Side-chain substitutions in a minibinder against a Bacteroidales TonB C-terminal domain-containing protein

The site on this target, a TonB C-terminal domain-containing protein from Bacteroidales, mixes nonpolar side chains with charged ones across helices, strands and loops. A binder has to cover the nonpolar surface while leaving nearby charges and backbone groups a partner or access to water. All structures and binding outcomes here come from computational prediction, not from measurement.

Target sequence: MVVEVLNVVEDNVNLEQQDILSSEDNLKSAQNLTYAPPVAIEEEEESEQQIFTVVEKMPEFPGGQAALLKFLATSIKYPVIAQENGIQGRVTVSFVVNKDGSVVDAEVVRGVDPSLDKEALRVVGIMPKWSPGEQRGKPVRVKYTVPVTFRLQ

Starting binder sequence: QREITPEYMIKLFERNERILKKVLKKNPKKRKKIYRMYLLISPYLMQAFVNDDPEFVEQIQNQMDGYLEMYNQ

A model of the two together, with the target as the first chain:
């Protein structure tokens, strides 16, 4: 069950929107259908800049998760200074998949070394467009996190 | 040898994606539902890899297998 997966990761997740969405959709639809006159509704918080972390349809890299990891691995140009100094590690990069699938706002959230961090940001910055995430049938902005692994042979 | 390397995770995702294709083909009426559930679970596998957490990879993978198996009948 999707709920069981969320329970497994609940300690690491601050959002619980998917289970509540089903209930809220019913309430919102009922209000619209129950003959309410059009009230000047200030569109609440659903701005073009809202960023989700979990949505009904999560964004997907072209070719899927395996293709994503292959892209990260093959796009790295190991910085010479890091290679010469034996610096290795896994850089964690977060970014936003926009409504059009473009990748923006890349940020290192767990760094290893300035040279590796810079290269990780470059690789994320050259990603192709993703299939965007969707909420209630509409494309939305979704925050995504990937590891960029630097390992010496 | 349960080291969670990029190579291990690539093989895991390739396996999951292969099974997903089979399941979607077998279930044309539920394709949208199955695919969306797959897309919901799969990022948690990526997160487990980000966190270098092999027990969590195993737990999420077991749930993925269970869900796909429900529709691979």
């Amino acid at each position: 069950m999707v709920v069981e997966v969320l329970n497994v990761v609940e300690d690491n997740v601050n959002l619980e929107q998917q289970d509540i969405l089903s209930s809220e959709d019913n309430l919102k639809s009922a209000q619209n259908l129950t003959y309410a006159p059009p009230v000047a509704i200030e569109e609440e918080e659903e701005s073009e800049q809202q960023i989700f972390t979990v949505v009904e349809k999560m964004p997907e890299f072209p070719g899927g998760q395996a293709a994503l990891l292959k892209f990260l691995a093959t796009s790295i140009k190991y910085p010479v200074i890091a290679q010469e100094n034996g610096i290795q590690g896994r850089v964690t990069v977060s970014f936003v998949v926009n409504k059009d699938g473009s990748v923006v706002d890349a940020e290192v959230v767990r760094g290893v070394d300035p040279s590796l961090d810079k290269e990780a940001l470059r690789v994320v910055g050259i990603m192709p467009k993703w299939s965007p995430g969707e909420q209630r049938g509409k494309p939305v902005r979704v925050k995504y996190t990937v590891p960029v692994t630097f390992r010496l042979q | 040898q349960r080291e969670i390397t990029p190579e291990y995770m690539i093989k895991l995702f390739e396996r999951n994606e292969r099974i997903l294709k089979k399941v979607l083909k077998k279930n044309p009426k539920k394709r949208k539902k199955i695919y969306r559930m797959y897309l919901l679970i799969s990022p948690y596998l990526m997160q487990a890899f980000v966190n270098d957490d092999p027990e969590f990879v195993e737990q999420i993978q077991n749930q993925m297998d269970g869900y796909l198996e429900m529709y691979n009948q």

The binder has 73 residues in three helices, and its first two helices make most of the contacts. Each variant is built on the running best, initially the starting design, and compared with it. Substitutions are always in the binder.

1. P6→L replaces a first-helix proline that rests against target T149. With this substitution, the running best is predicted to be outperformed. The leucine reaches target L69, and binder M37 and L40 gain contact with target V9. The benefit may come from the added nonpolar contact or from removing proline's constraint on the backbone. P6→L is carried forward.

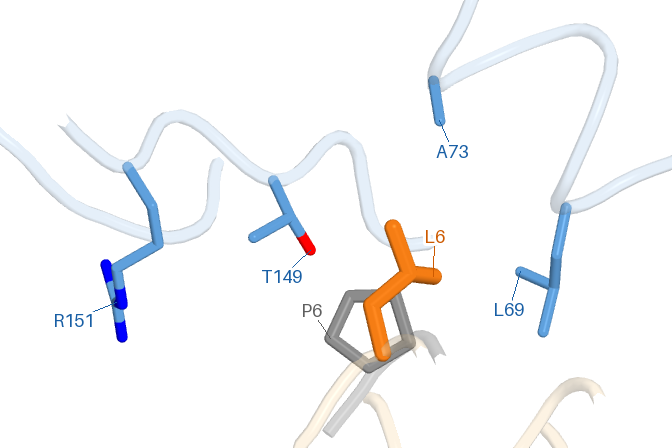
P6→L near target L69, A73, T149 and R151, with the old side chain in gray, the new one in orange and target residues in blue. In every panel, a dashed line is a polar contact in that particular model; the description keeps to bonds found in a majority of the models.

2. M9→V/I60→L alters a first-helix methionine that grazes target L69 and a third-helix isoleucine that contacts target V2. In the model, this binder grips the target far worse. Binder V9 meets target L69, but L60 finds no lasting partner, and the binder moves, losing contacts with target V9 and E60. Valine's low helix propensity may contribute, although the two effects cannot be separated. Neither substitution is kept.

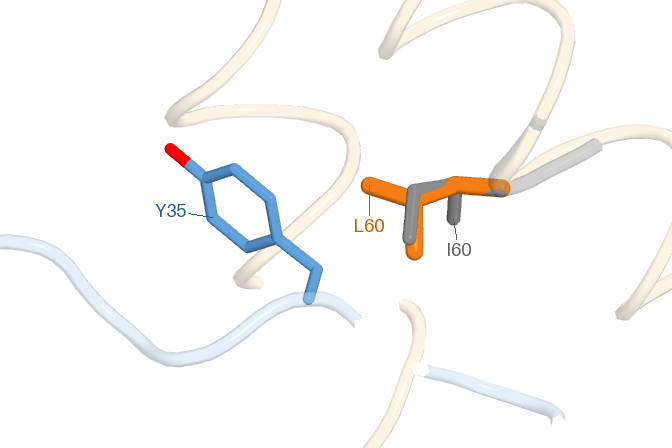
I60→L with target Y35, the old binder overlaid on the new pose.

3. Y44→I/V50→Y changes two second-helix residues. Y44 touches target V5, while V50 sits against target T92, V146 and P147 and hydrogen-bonds through its backbone to target R110. Predicted binding is severely impaired. The binder cannot be placed reliably, so its new contacts are unknown. Tyrosine may be too large for the strand surface that valine fits, though losing the ring at 44 could also matter. The pair is discarded.

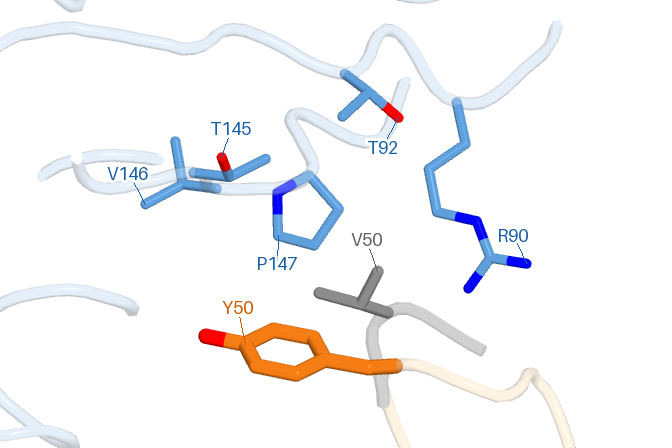
V50→Y beside target R90, T92, T145, V146 and P147.

4. M46→Y replaces a second-helix methionine lying among target Q65, L69 and P147. The running best is expected to remain the better binder by a wide margin. Again no dependable binding arrangement emerges, this time after a single substitution. A flexible methionine can probably adapt to the space between target helix and strand in a way that a rigid, hydroxyl-bearing ring cannot. M46 stays.

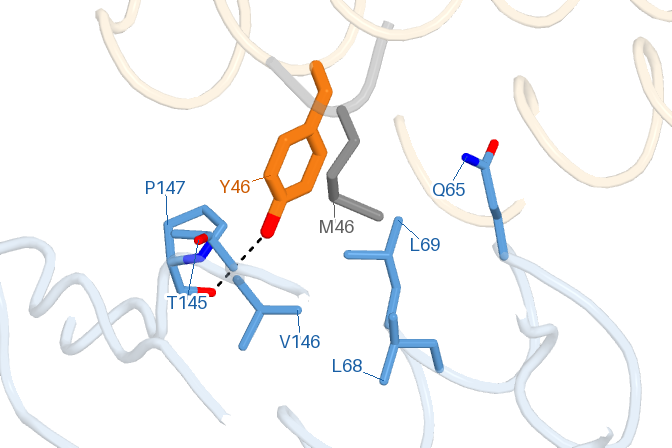
M46→Y among target Q65, L68, L69, T145, V146 and P147.

5. L39→W/F49→W enlarges two second-helix residues. L39 contacts target M58 and E60, and F49 contacts target L69, R90 and P147, with a backbone hydrogen bond to R90. The computed grip on the target is much weaker. Both tryptophans keep these partners and W39 adds target Q65, but the binder is displaced. It gains contacts with target A66 and K57 while losing those with target V9 and the backbone bond from binder I4 to target R90. Either ring may be too bulky, and neither is adopted.

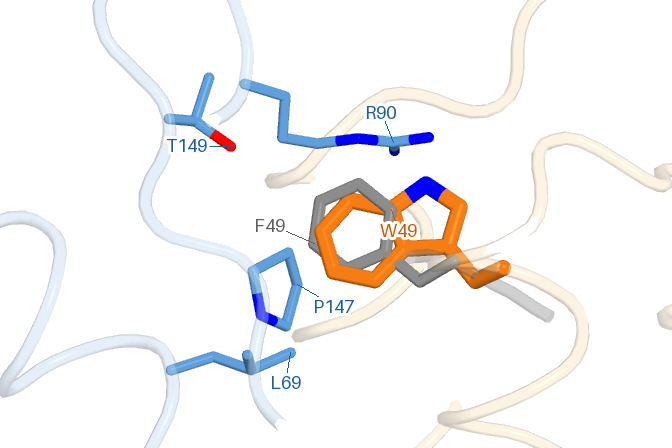
F49→W beside target L69, R90, P147 and T149.

6. I10→T/E17→F acts on the first helix, where I10 lies against target L69 and K70, and E17 hydrogen-bonds to the backbone of target Q65 and A66. Modelled binding is greatly impaired. T10 retains only K70, F17 has no stable partner, and the repositioned binder loses contacts with target V5 and V9. Reduced nonpolar cover for L69 and the lost hydrogen bonds are both plausible causes. The pair is dropped.

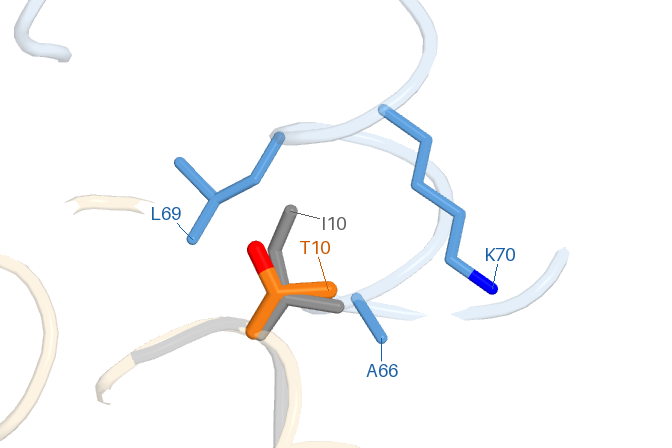
I10→T beside target A66, L69 and K70.

7. M37→L replaces a second-helix methionine that touches target V9. The variant is predicted to match the running best. L37 does not engage the target, and binder L40 also lets go of V9, which suggests that this contact contributes little. M37 is retained.

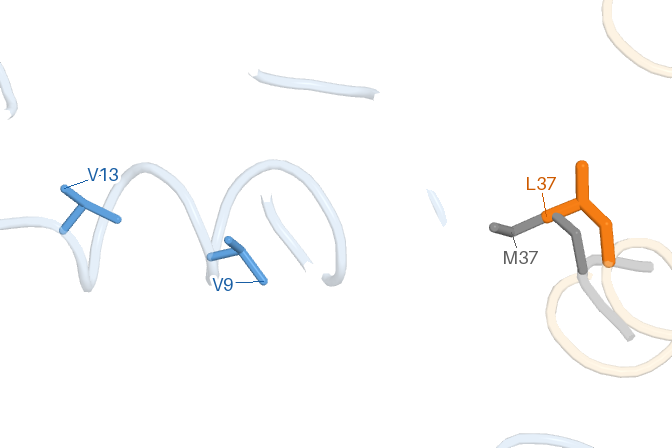
M37→L near target V9 and V13.

8. L6→T puts a small polar residue in place of the leucine touching target L69. The binder is expected to grip about as well as before. T6 hydrogen-bonds to target T149, while binder L40 loses target V9 and binder F49 loses its backbone bond to target R90. The new bond may offset these losses, or the leucine contact may matter little. L6 stays.

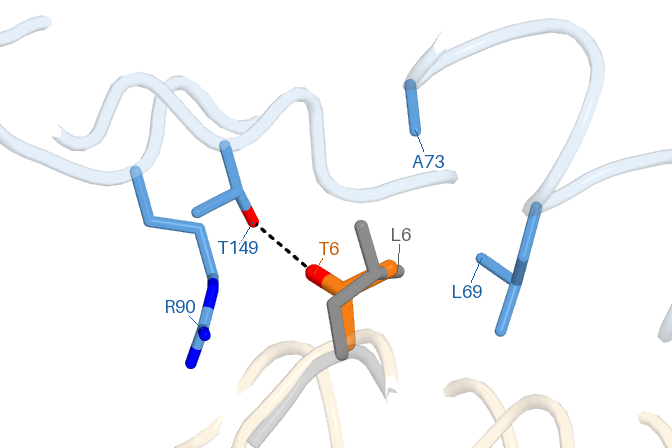
L6→T near target L69, A73, R90 and T149.

9. L39→Y changes only the leucine that contacts target M58 and E60. Binding is predicted to be heavily impaired. Y39 hydrogen-bonds to E60 but gives up the nonpolar contact with M58, and binder P43 parts from target Y144. Together with variant 5, this suggests that a large aromatic residue fits poorly here, even when it gains a polar partner. L39 is kept.

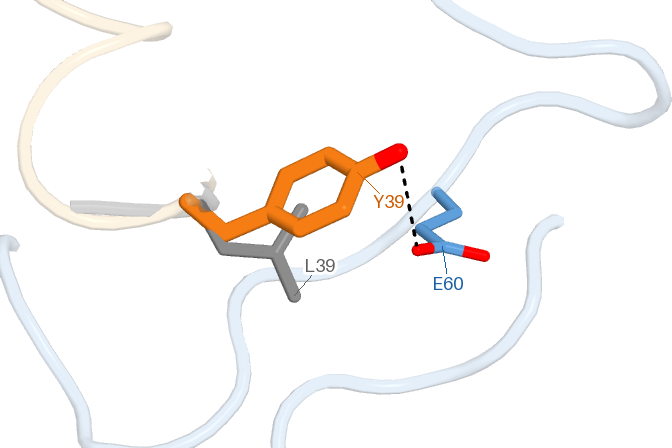
L39→Y with target E60, the old binder overlaid on the new pose.

10. F56→K introduces a charge where a third-helix phenylalanine touches target V2. The running best is matched in the prediction. K56 has no persistent contact, and the binder resettles with M37 and L40 away from target V9. These contacts near the target's N terminus therefore appear peripheral. The substitution is not carried forward.

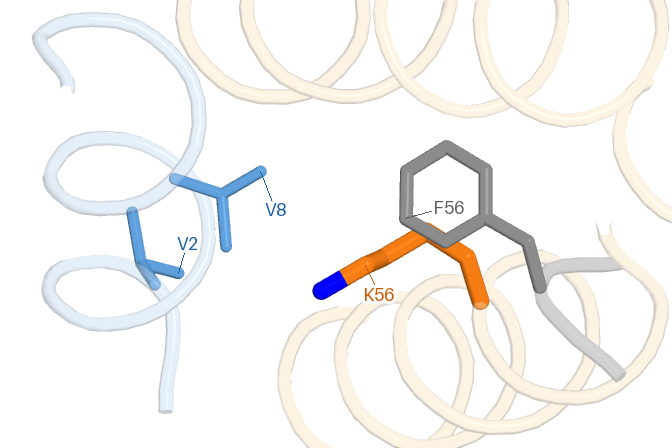
F56→K near target V2 and V8.

11. L40→K/P43→F alters two second-helix residues, L40 against target V9 and P43 against target Y144. With the pair, the modelled binder grips the target better. K40 meets target V54, and F43 spans target M58 and Y144. In the adjusted pose, binder Q47 hydrogen-bonds to the backbone of target T145, and binder S42 bonds to target Q65 through its backbone instead of its side chain. Contacts with target V9 and T92 lapse. Phenylalanine may fill nonpolar space that proline left open, and removing a mid-helix proline may steady the helix, but this variant alone cannot assign credit. Both substitutions join the running best.

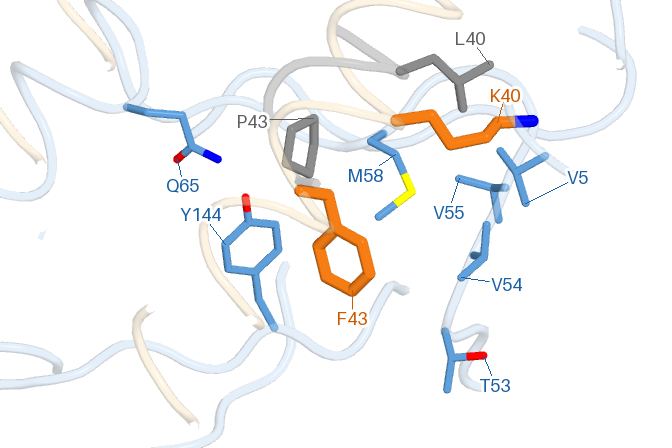
L40→K/P43→F among target V5, T53, V54, V55, M58, Q65 and Y144.

12. L6→T is applied to the new running best, in which L6 still touches target L69. Predicted binding is preserved. T6 again hydrogen-bonds to target T149, and as the binder moves, its E3 forms a salt bridge with target R151. Position 6 seems to accept either a polar or a nonpolar partner. The leucine remains.

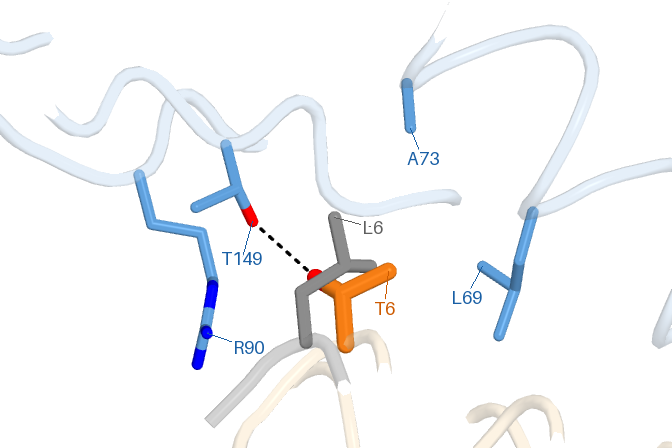
L6→T in the new background, near target L69, A73, R90 and T149.

13. D52→E/I60→D lengthens a loop aspartate that pairs with target R90 and puts a charge at I60, which is now clear of the target. The variant is computed to equal the running best. E52 lies along R90 and forms its salt bridge with target R110, while D60 has no partner. The binder shifts, bringing L39 to target K57 and breaking the backbone bond between binder I4 and target R90. One arginine can apparently stand in for the other. Neither substitution is retained.

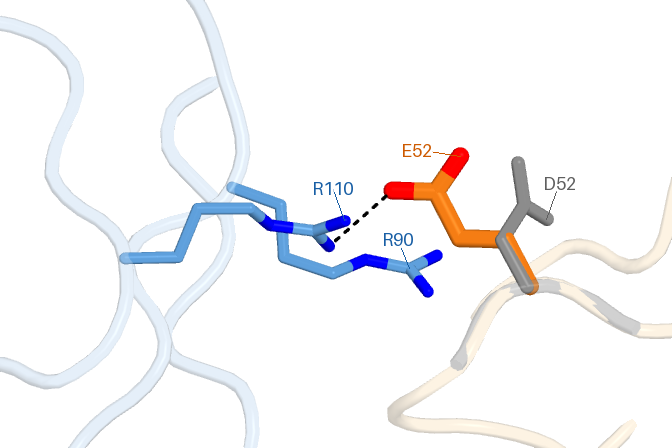
D52→E beside target R90 and R110.

14. E14→Q/Y35→D changes a first-helix glutamate salt-bridged to target K70 and a second-helix tyrosine hydrogen-bonded to target E60. The predicted grip is about the same. Q14 only brushes target A66 and K70, and D35 makes no lasting contact. After the binder moves, its L39 leaves target M58 and its E3 pairs with target R151. The two original polar bonds may add little because water competes for them, or the new salt bridge may compensate. The running best is unchanged.

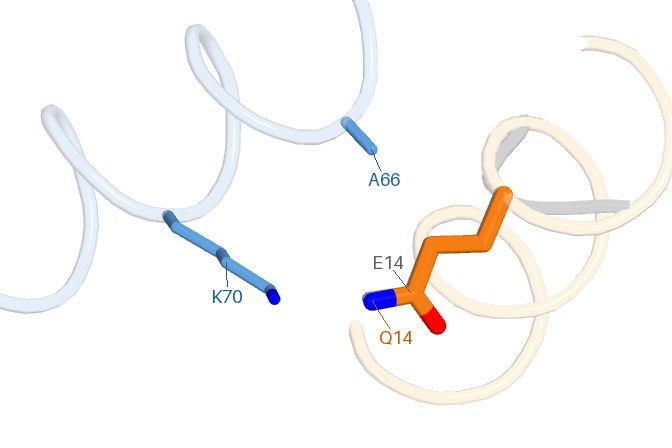
E14→Q beside target A66 and K70.

15. K32→Y replaces a second-helix lysine with no regular target partner. Binding is preserved in the model. Y32 hydrogen-bonds to target E134, but binder R36 loses its salt bridge to that residue, and a change in pose brings binder L39 to target K57. Trading one partner of E134 for another probably yields no net gain. K32 stays.

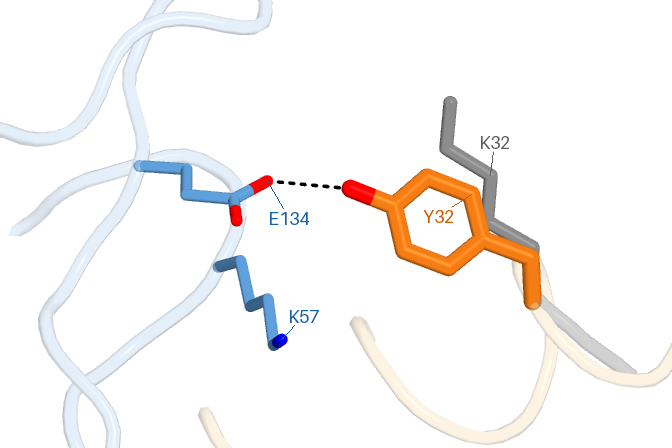
K32→Y with target K57 and E134, the old binder overlaid on the new pose.

16. K33→T changes the next lysine, which also lacks a steady partner. The running best is expected to be matched. T33 does not engage the target either, consistent with a position outside the interface. The substitution is left out.

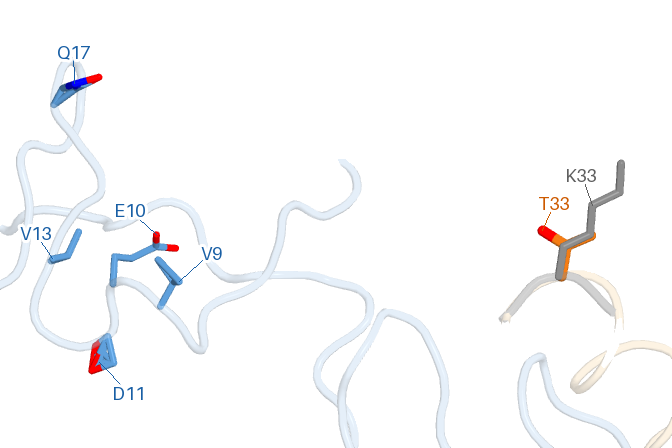
K33→T with target V9, E10, D11, V13 and Q17.

17. K21→R/K32→Q replaces lysines in the first and second helices, neither in sustained contact with the target. The binder is predicted to grip about equally well. Although its placement changes, neither new residue finds a partner, and both presumably remain in water. The lysines are kept.

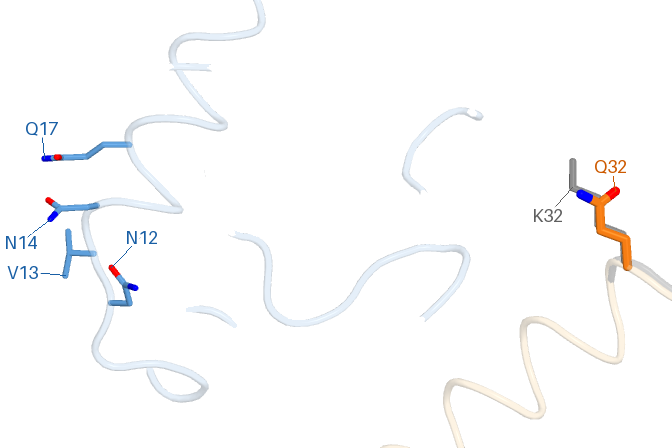
K32→Q with target N12, V13, N14 and Q17.

18. K40→L restores the original leucine in place of the lysine touching target V54, leaving F43 intact. Computed binding is preserved. The binder readjusts and L40 contacts target M58. Because the lysine can be reverted without evident cost, the gain in variant 11 most likely comes from P43→F. K40 remains in the running best.

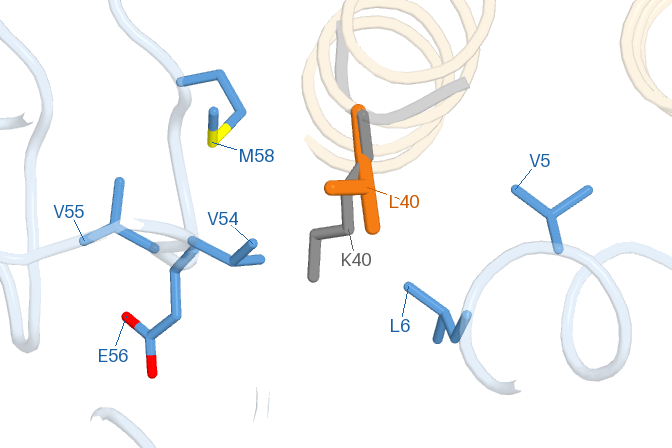
K40→L among target V5, L6, V54, V55, E56 and M58.

19. L6→G/I60→E removes the side chain touching target L69 and places an acid at the unengaged I60. The variant is predicted to match the running best. G6 only skims L69, and binder E60 has no partner. In the altered pose, binder E3 forms salt bridges with target R90 and R151, and binder Y44 reaches target V54. These may compensate, but since threonine and glycine both serve at position 6, the gain in variant 1 may owe more to losing proline than to adding leucine. Neither substitution is kept.

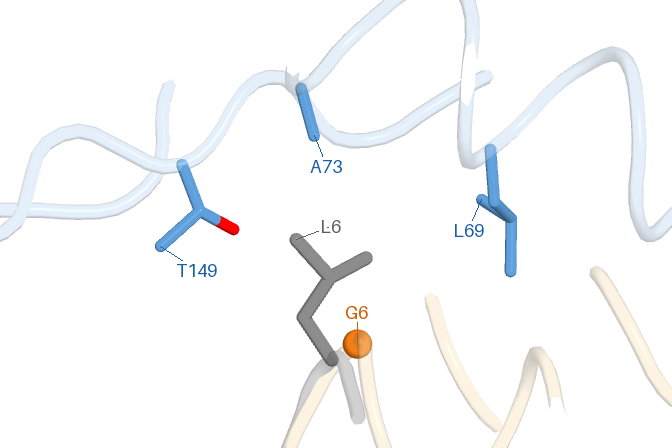
L6→G near target L69, A73 and T149.

The best design overall is variant 11, which carries P6→L/L40→K/P43→F and is predicted to bind far better than the starting design.

Final binder sequence: QREITLEYMIKLFERNERILKKVLKKNPKKRKKIYRMYLKISFYLMQAFVNDDPEFVEQIQNQMDGYLEMYNQ

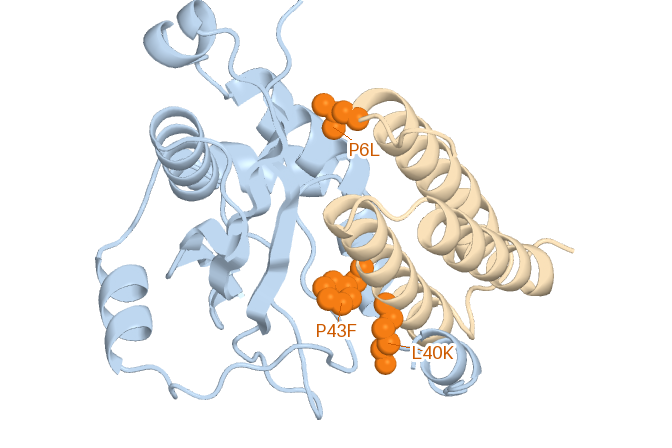
The final complex, with the target in pale blue, the binder in pale orange and side chains that differ from the start as orange spheres.

The predictions favor a binder that covers the target's nonpolar surface at M58, L69, Y144, V146 and P147 with closely fitting side chains. On the second helix, this means leucine at 39, phenylalanine at 43 and a flexible methionine at 46, the positions with the clearest evidence. They also favor keeping F49 and a compact V50 against the target's strands, I10 against target L69, and E17 as a hydrogen-bond partner for the backbone of target Q65 and A66, although each of these was changed only as part of a pair.

The features to avoid are proline at binder positions 6 and 43, tyrosine at 39 or 46, and probably larger rings at 49 and 50. The M9→V/I60→L combination is also disfavored, for reasons that remain unresolved. Binder positions 14, 21, 32, 33, 35, 37, 40, 52 and 56 tolerate the replacements tried, as does 60 once it is clear of the target. Rearranging peripheral salt bridges and hydrogen bonds brings no predicted gain, so fit at the nonpolar center appears to matter most.